How can one small binder satisfy a surface that mixes oily side chains with charged ones? Nonpolar groups gain from being covered, while charged groups give up water at a cost unless they find a partner. That is the problem facing this nanobody at its site on the target, Tail protein. Nothing here is measured in an experiment: structures and binding effects alike are computed predictions.

Target sequence: MAGKNQYDLSNFPYFQYKGRKSNEMGMRILKNMELVVPEPLFNVTDVDGLNRDVVMNRQKYADIDKNFPVRLFKDNEKHIAQSMREVVAWLYSEQEYSPVLFSAYDEYFYKGFPYGGAQALDENVNGLWVDFTIKFKMQPFIFRINGLDERPIRSGQVITNPEEFSSLPIVEFTIPPGSLVDAHFYINGRQFTFDVSSAGTGTFIIDSEDGIAYNKDTMVNVSSDVLITNESYSPFTLDPGRNEINYDGMTNVKITPNWRTLAV

Starting nanobody: DVQLVESGGGLVQPGGSLRLSCVASGFKFSNHSMGWVRQAPGKGLEWVSEINKIYETYYADSVKGRFAISRDNAKNTLYLQMNRLKPEDTAVYYCARGEPRYGKYDYAGQGTQVTVSS

Here is the predicted structure of the unmutated complex.
């Protein structure tokens, strides 16, 4: 419906954000995606009597900025300024991490949002197009699209992480009616205990990225009922390679893997 | 408790348009695929359209090019824009949480009636 029928942009690379594709909004990306390496965050400590620093790897990375020079073409039915206002409303109305997909890199998606405002670089004399740069703030990880697939898991089953980085899965499970005993879940022997007497029965979700657990149907927070018996562990992770899943006291166990790797 | 509340149905002439809305509550809307299914009088359920967590969209062949699914995660709302409506589109339209194109959904609303009559 937002027809850009002067120019056929359907064969050009695009990005998708909040359900709209840049080429369908009348934009052409003018430059191939710039590769940006996320900066590792680590601690450096000077130790008396040592000729070198001690480096502690925090296993964290900073967000990256991705800049996309774009050309917005005039719609046949609108002044270019109106087309620009519609694009601005689409891109800059909300600033929260959302999926960003690039047609040229279609196995993964970013989590990011445009920020810093749209600034016109040039307008052609006849108002037929306007150039500007879109700056995205992106999380330092990208996610496999197939990592969004929820998978039923039997106790004893192995899930293989195809990436070189640990992922933060979503785990869903059911505590059967009438259960009175704690339930247990293991990934490669790393355990949590679910306090059934406190949390009750029903279907529950552990969201490892957000660090919360809740009842799927009531949305009651049950994070305090998830007890990690080895307190050295961070949120649950699916480490690179083999991950053996075991559990007891629960049924209908499903995992959304959220496979991820470092963005570039 | 999960709720899906459809609205926007009504009577329309062939060739007309309607926009259906589905307001979701009681769950984290952005974490779920959502879709539309419909039931014509005297017939079984027919999958219509689906949109996933990353905004990829899917359509039944009977509605491709005429219907457009969208979602607004900030408003917990699913939409179905229906253009060039035909009498064959007459049905109760249900909003569903999950992957209705595969028959895998766990909640549906009470539905909204769409009637296309000449």
């Amino acid at each position: 419906m937002a027809g850009k029928n002067q120019y056929d942009l359907s064969n050009f690379p695009y990005f998708q954000y909040k359900g709209r594709k840049s080429n369908e909004m009348g934009m052409r990306i003018l430059k191939n995606m710039e590769l940006v390496v996320p900066e590792p965050l680590f601690n450096v400590t000077d130790v008396d009597g040592l000729n070198r620093d001690v480096v502690m790897n925090r296993q964290k990375y900073a967000d990256i900025d991705k800049n996309f020079p774009v050309r917005l073409f005039k719609d046949n039915e609108k002044h270019i300024a109106q087309s620009m206002r519609e694009v601005v409303a689409w891109l800059y109305s909300e600033q929260e991490y959302s999926p960003v997909l690039f047609s040229a890199y279609d196995e993964y998606f970013y989590k990011g949002f445009p920020y810093g405002g749209a600034q016109a670089l040039d307008e052609n004399v006849n108002g037929l197009w306007v150039d500007f740069t879109i700056k995205f703030k992106m999380q330092p990880f990208i996610f496999r699209i197939n990592g969004l697939d929820e998978r039923p898991i039997r106790s004893g089953q192995v899930i293989t992480n195809p990436e070189e980085f640990s992922s933060l899965p979503i785990v869903e499970f059911t505590i059967p009616p009438g259960s009175l005993v704690d339930a247990h879940f293991y990934i490669n022997g790393r355990q949590f205990t679910f306090d059934v007497s406190s949390a009750g029965t029903g279907t529950f979700i552990i969201d490892s990225e957000d660090g919360i657990a809740y009842n799927k149907d009531t949305m009651v927070n049950v994070s305090s009922d998830v007890l990690i018996t080895n307190e050295s562990y961070s949120p649950f992770t699916l480490d690179p390679g083999r991950n053996e899943i075991n559990y007891d006291g629960m049924t209908n166990v499903k995992i959304t893997p959220n496979w991820r790797t470092l963005a570039v | 408790d999960v709720q899906l509340v459809e609205s926007g149905g009504g009577l329309v002439q062939p060739g007309g348009s309607l926009r259906l809305s589905c307001v979701a509550s009681g769950f984290k809307f952005s974490n779920h695929s959502m879709g539309w299914v419909r039931q014509a009088p005297g017939k079984g359920l027919e999958w219509v359209s689906e949109i996933n967590k990353i905004y990829e969209t899917y359509y039944a062949d009977s509605v491709k090019g005429r219907f457009a699914i969208s979602r607004d995660n900030a408003k917990n709302t699913l939409y179905l824009q229906m253009n060039r409506l035909k009498p064959e589109d007459t049905a109760v339209y249900y909003c569903a949480r999950g992957e209705p194109r595969y028959g895998k959904y766990d909640y549906a609303g009470q539905g909204t009636q769409v009637t296309v009559s000449s």

Numbering runs sequentially along each chain, without an antibody scheme. Each design is made from, and compared with, the best so far, called the parent.

## Design 1: position 56

Problem: Would Glu56→Leu in the binder be a gain or a loss for binding to the target?

Solution: A predicted gain. Glu56 only grazes the target's Gln16, Leu101 and Ile145, whereas leucine rests against Leu101 and Ile145. A hydrocarbon side chain probably suits these nonpolar neighbours better than a carboxylate does. Leu56 is carried forward.

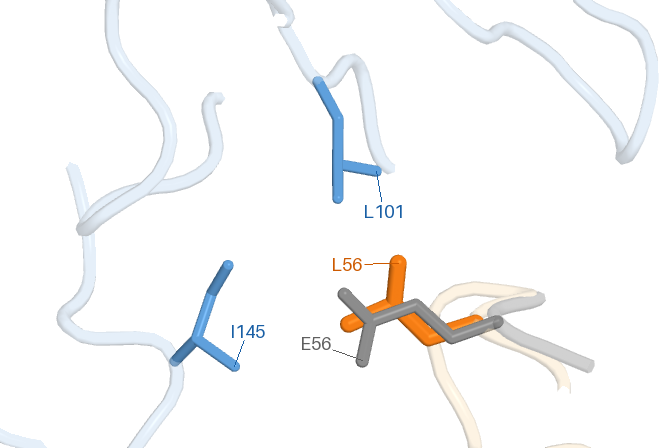
Glu56→Leu beside target Leu101 and Ile145, with the old side chain gray, the new one orange and target residues blue. Each close-up shows one of several predicted models, with close polar atoms joined by dashes; a bond that most other predictions lack is treated as absent in the text.

## Design 2: position 54

Problem: Does Ile54→Phe impair binding of this nanobody to the target?

Solution: Yes, predicted binding is severely impaired. Binder Ile54 nestles among the target's Pro99, Leu101, Phe109, Ile145 and Leu148. With phenylalanine, the binder cannot be placed reliably. Both side chains are hydrophobic, so the ring's size or shape is the likely trouble. The parent stays.

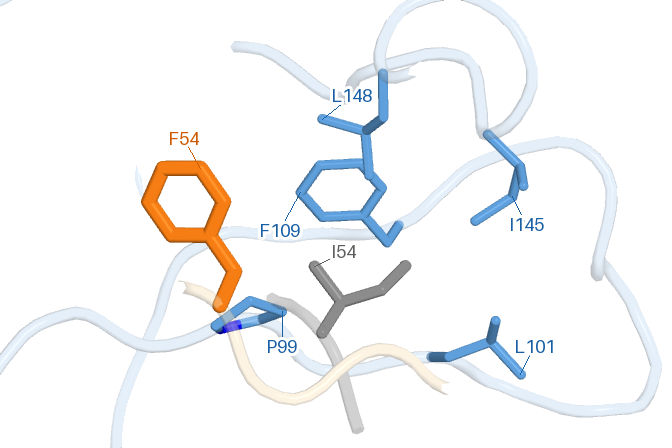
Ile54→Phe among target Pro99, Leu101, Phe109, Ile145 and Leu148.

## Design 3: position 55

Problem: Does Tyr55→Asn improve binding, or is it a liability?

Solution: It's a major liability in the prediction. Binder Tyr55 lies against target Lys18, Gly19 and Pro99 and makes a backbone hydrogen bond to Gln16. Asparagine yields no dependable bound arrangement, perhaps because a short polar side chain covers this surface poorly. The swap is dropped.

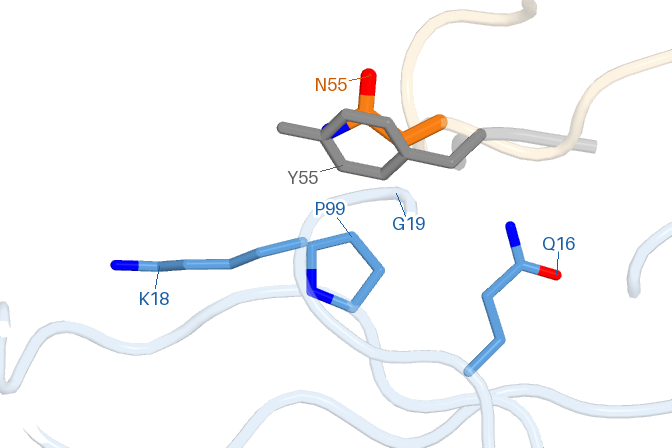
Tyr55→Asn near target Gln16, Lys18, Gly19 and Pro99.

## Design 4: positions 54 and 56

Problem: Would Ile54→Tyr with Leu56→Met be a gain or a loss?

Solution: A large computed loss. In the parent, these two binder residues cover the nonpolar patch around target Leu101 and Ile145. After the swaps, the binder's placement is uncertain. A ring at 54 is suspect, given design 2, but methionine's share cannot be separated. Neither swap is kept.

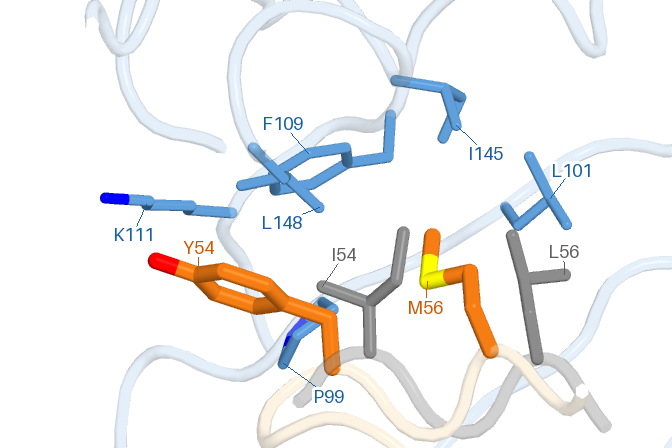
Ile54→Tyr and Leu56→Met with target Pro99, Leu101, Phe109, Lys111, Ile145 and Leu148.

## Design 5: position 55

Problem: Does Tyr55→Leu impair binding?

Solution: Yes, modelled binding is far worse. Tyrosine's contacts with target Gln16, Lys18, Gly19 and Pro99 give way to a complex too uncertain to interpret. This parent may depend on the surface that the larger side chain covers, and it keeps Tyr55.

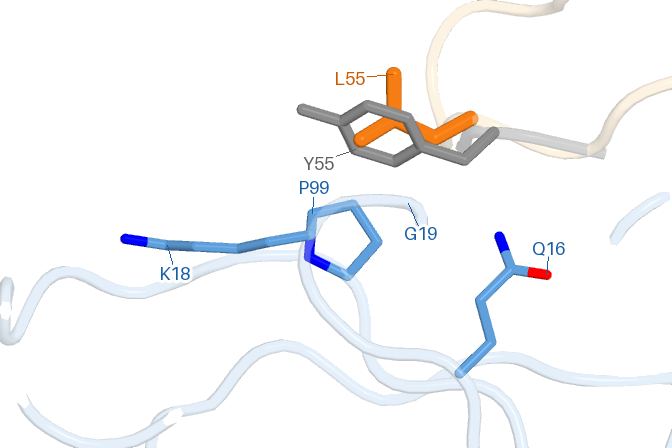
Tyr55→Leu near target Gln16, Lys18, Gly19 and Pro99.

## Design 6: position 55

Problem: Does Tyr55→Lys help binding, or is it a liability?

Solution: It's predicted to be a serious liability. Tyrosine sits against target Lys18, Gly19 and Pro99, but the lysine variant has no trustworthy bound structure. Bringing a positive charge near target Lys18 may contribute. The parent is unchanged.

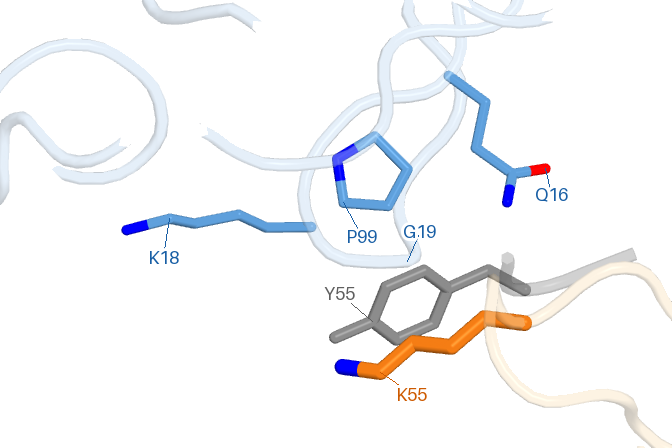
Tyr55→Lys near target Gln16, Lys18, Gly19 and Pro99.

## Design 7: positions 26 and 31

Problem: Would Gly26→Asp with Asn31→Lys be a gain or a loss for binding?

Solution: A computed gain. Binder Asn31 only brushes target Tyr214, whereas Lys31 forms salt bridges with target Asp207 and Asp210. Binder Lys28 also settles against Tyr214. Position 26 has just a glancing contact with target Asp217 and Met219, before and after.

A long, positive side chain reaching two carboxylates is a plausible explanation, but neither swap is tested alone. Both pass into the new parent.

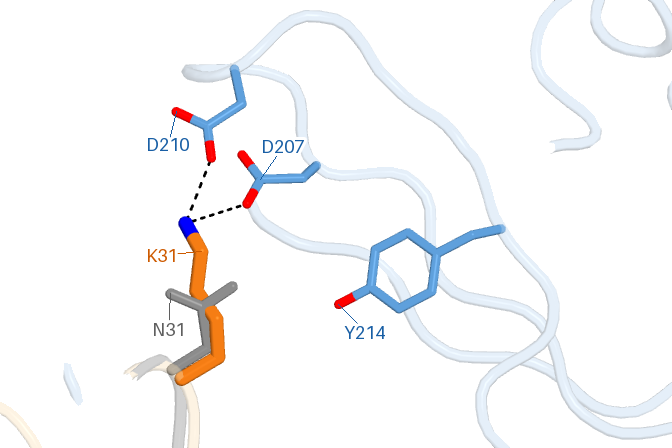
Asn31→Lys with target Asp207, Asp210 and Tyr214.

## Design 8: position 56

Problem: Does Leu56→Phe impair binding to the target?

Solution: Yes, binding is expected to suffer greatly. The ring still meets target Leu101 and Ile145, but contacts change elsewhere. Binder Arg101 gains a salt bridge and Tyr102 a hydrogen bond to target Asp149, and binder Glu99 bonds to the backbone of target Glu150. Meanwhile binder Lys31 loses both salt bridges, and binder Lys28 leaves target Tyr214.

The bulkier ring may seat the nanobody differently, trading one part of the site for another. Leu56 stays.

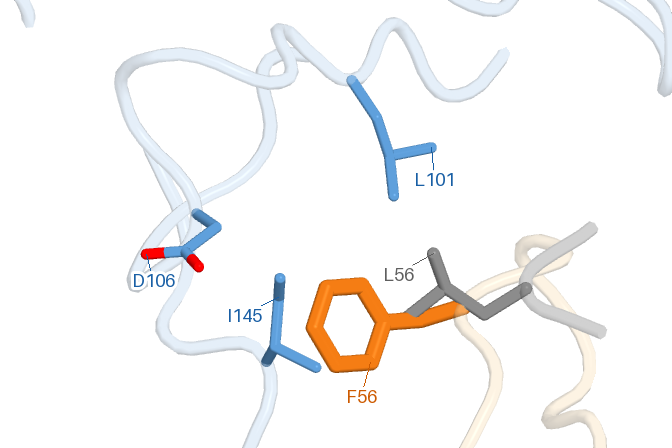
Leu56→Phe beside target Leu101, Asp106 and Ile145.

## Design 9: position 28

Problem: Does Lys28→Phe improve binding, or is it a liability?

Solution: It improves predicted binding. Binder Lys28 leans on target Tyr214 alone, while phenylalanine engages both Tyr214 and Met219. Aromatic rings pair well with other rings and with methionine's sulfur-containing chain, which probably explains the benefit. Phe28 joins the parent.

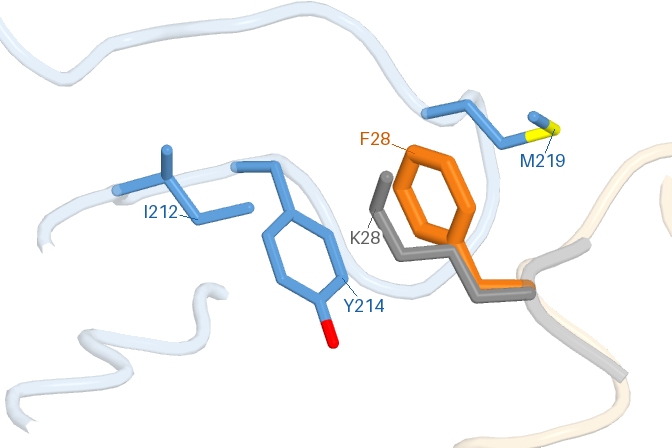
Lys28→Phe with target Ile212, Tyr214 and Met219.

## Design 10: position 52

Problem: Would Asn52→Val be a gain or a loss?

Solution: A large predicted loss. Binder Asn52 hardly reaches target Leu148, and valine makes no lasting contact with the target. The contacts do not explain so large an effect, although asparagine might help shape the binder loop carrying positions 54 to 56. Asn52 is retained.

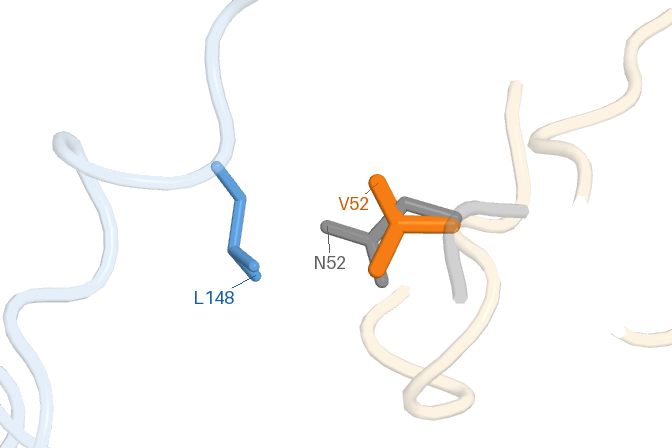
Asn52→Val near target Leu148.

## Design 11: position 28

Problem: Does Phe28→Thr impair binding?

Solution: Yes, modelled binding is impaired. Where the ring covers target Tyr214 and Met219, threonine merely skims Met219 and seems too short to fill the space. Binder Val2 also loses its packing against target Asp217, and binder Arg97 loses both its packing against target Lys216 and its salt bridge to Asp217. A new hydrogen bond from binder Tyr107 to Asp217 apparently cannot compensate. The parent stands.

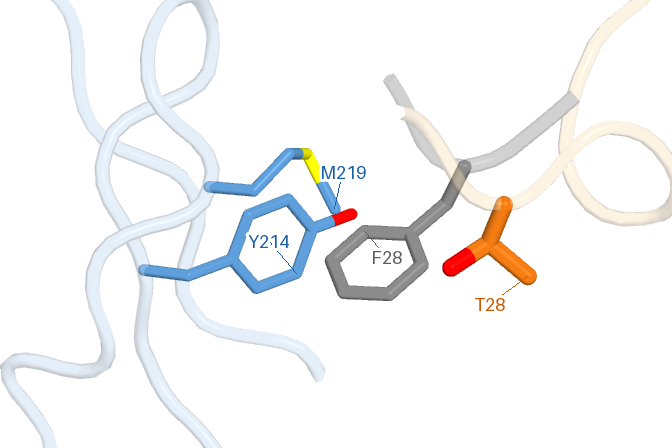
Phe28→Thr beside target Tyr214 and Met219.

## Design 12: position 28

Problem: Is Phe28→Asn an improvement or a liability?

Solution: A predicted liability. Asparagine gives up target Tyr214 and scarcely reaches Met219. Binder Val2 and Arg97 again lose their packing against target Asp217 and Lys216, respectively. Similar results from two small polar residues suggest that the ring also steadies neighbouring contacts. Phe28 remains.

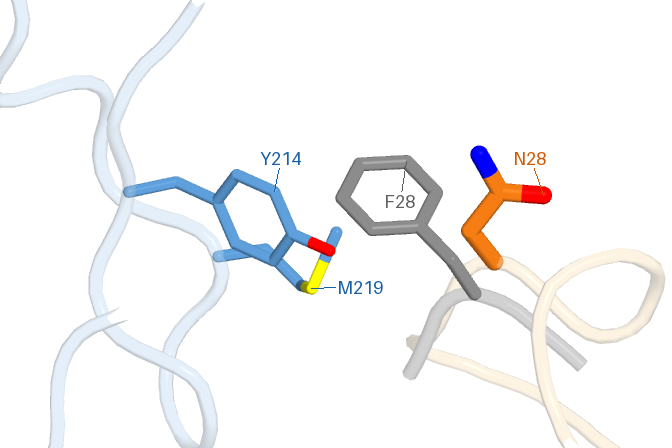
Phe28→Asn beside target Tyr214 and Met219.

## Design 13: positions 27 and 56

Problem: Would Phe27→Ser with Leu56→Tyr be a gain or a loss for binding?

Solution: A heavy computed loss. Binder Phe27 lightly touches target Lys216 and Met219, while serine holds no consistent contact. Tyr56 still meets target Leu101 and Ile145, but the nanobody shifts. Binder Ile54 gains a backbone hydrogen bond to target Gln16, and binder Glu99 presses against the like-charged target Asp149. Binder Val2, Phe28 and Lys31 lose their respective contacts with target Asp217, Tyr214 and Asp207.

This echoes the ring at 56 in design 8, though removing Phe27 could also unsettle its loop. Both swaps are dropped.

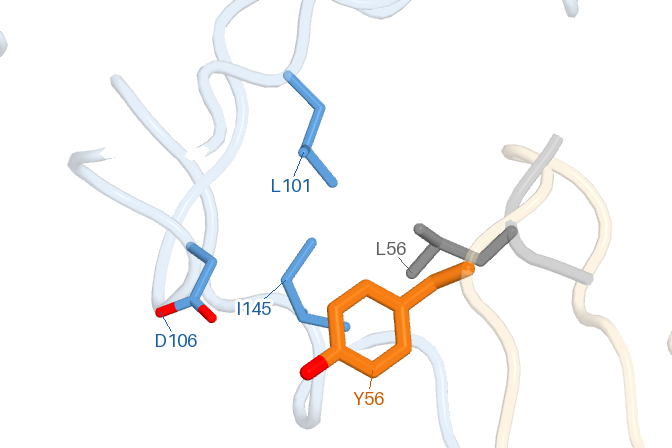
Leu56→Tyr beside target Leu101, Asp106 and Ile145.

## Design 14: position 55

Problem: Does Tyr55→Leu impair binding of the current parent?

Solution: No, it improves predicted binding. Leucine preserves the backbone hydrogen bond to target Gln16 and the packing against Lys18 and Gly19. Binder Glu99 gains a hydrogen bond to the backbone of target Glu150, though it also nears the negative charges of Asp149 and Glu150, so the contacts do not fully explain the gain.

The same swap fares very badly in design 5. This parent, however, carries Asp26, Phe28 and Lys31, and its Tyr55 no longer rests on target Pro99. A better hold elsewhere may make the ring dispensable. Leu55 is carried forward.

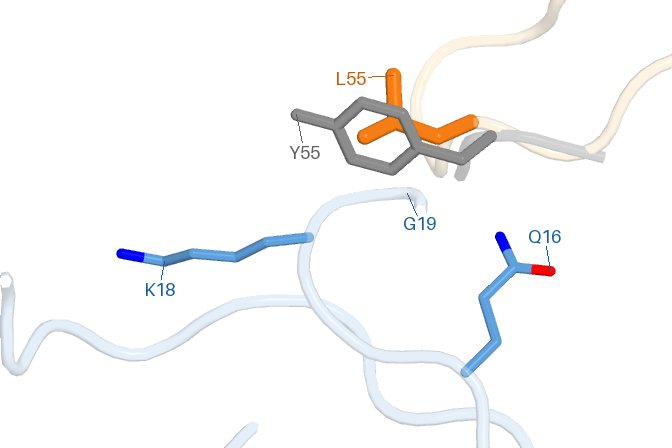
Tyr55→Leu near target Gln16, Lys18 and Gly19.

## Design 15: positions 56 and 101

Problem: Does Leu56→Ile with Arg101→Asn improve binding, or is the pair a liability?

Solution: It's a liability in the prediction. Isoleucine keeps contact with target Leu101 and Ile145, but binder Ile54 loses its packing against that leucine. Binder Arg101 has a salt bridge to target Asp149, whereas the shorter, neutral asparagine finds no stable partner on the target. Binder Glu99 loses both its hydrogen bond and its like-charge encounter with target Glu150.

Lost charge pairing, altered branching at 56, or both could be responsible. The parent is kept.

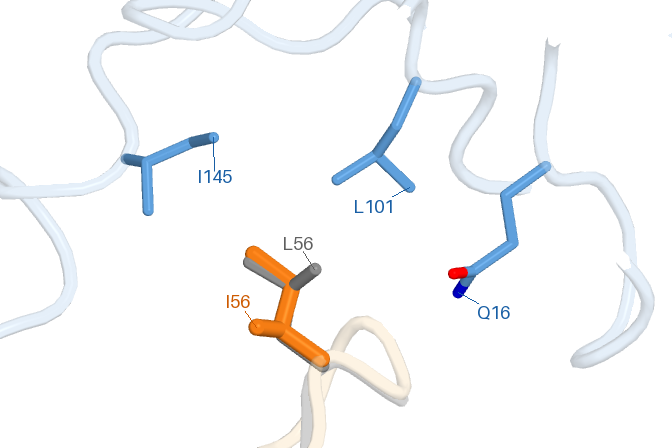
Leu56→Ile beside target Gln16, Leu101 and Ile145.

## What this target wants

Design 14 is the best overall, combining Gly26→Asp, Lys28→Phe, Asn31→Lys, Tyr55→Leu and Glu56→Leu. Its predicted binding is far better than the starting nanobody's, and its interface is modelled with confidence.

Final sequence: DVQLVESGGGLVQPGGSLRLSCVASDFFFSKHSMGWVRQAPGKGLEWVSEINKILLTYYADSVKGRFAISRDNAKNTLYLQMNRLKPEDTAVYYCARGEPRYGKYDYAGQGTQVTVSS

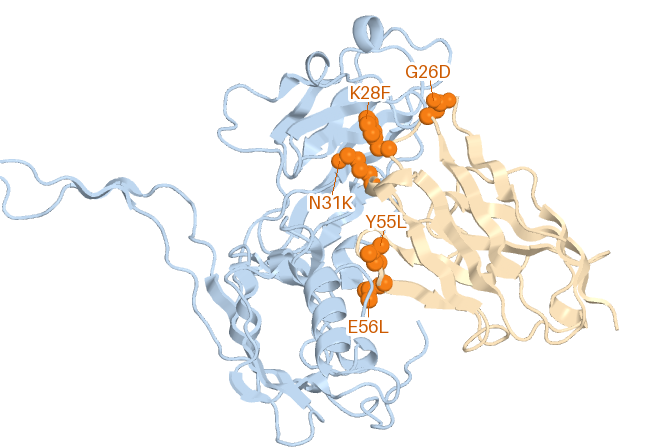
The whole final complex, with the target pale blue, the binder pale orange and side chains that differ from the start as orange spheres.

The predictions favor aliphatic side chains, Ile54 and Leu56, on the nonpolar patch around target Leu101, and an aromatic Phe28 against target Tyr214 and Met219. The favored design also meets the target's acids with positive residues: binder Lys31 pairs with Asp207 and Asp210, Arg97 with Asp217, and Arg101 with Asp149. Binder position 55 covers target Lys18 and Gly19, with tyrosine or leucine preferred according to the rest of the sequence.

The predictions disfavor rings at binder positions 54 and 56, small polar residues at 28, valine in place of Asn52 and, in the parent tested, asparagine or lysine at 55.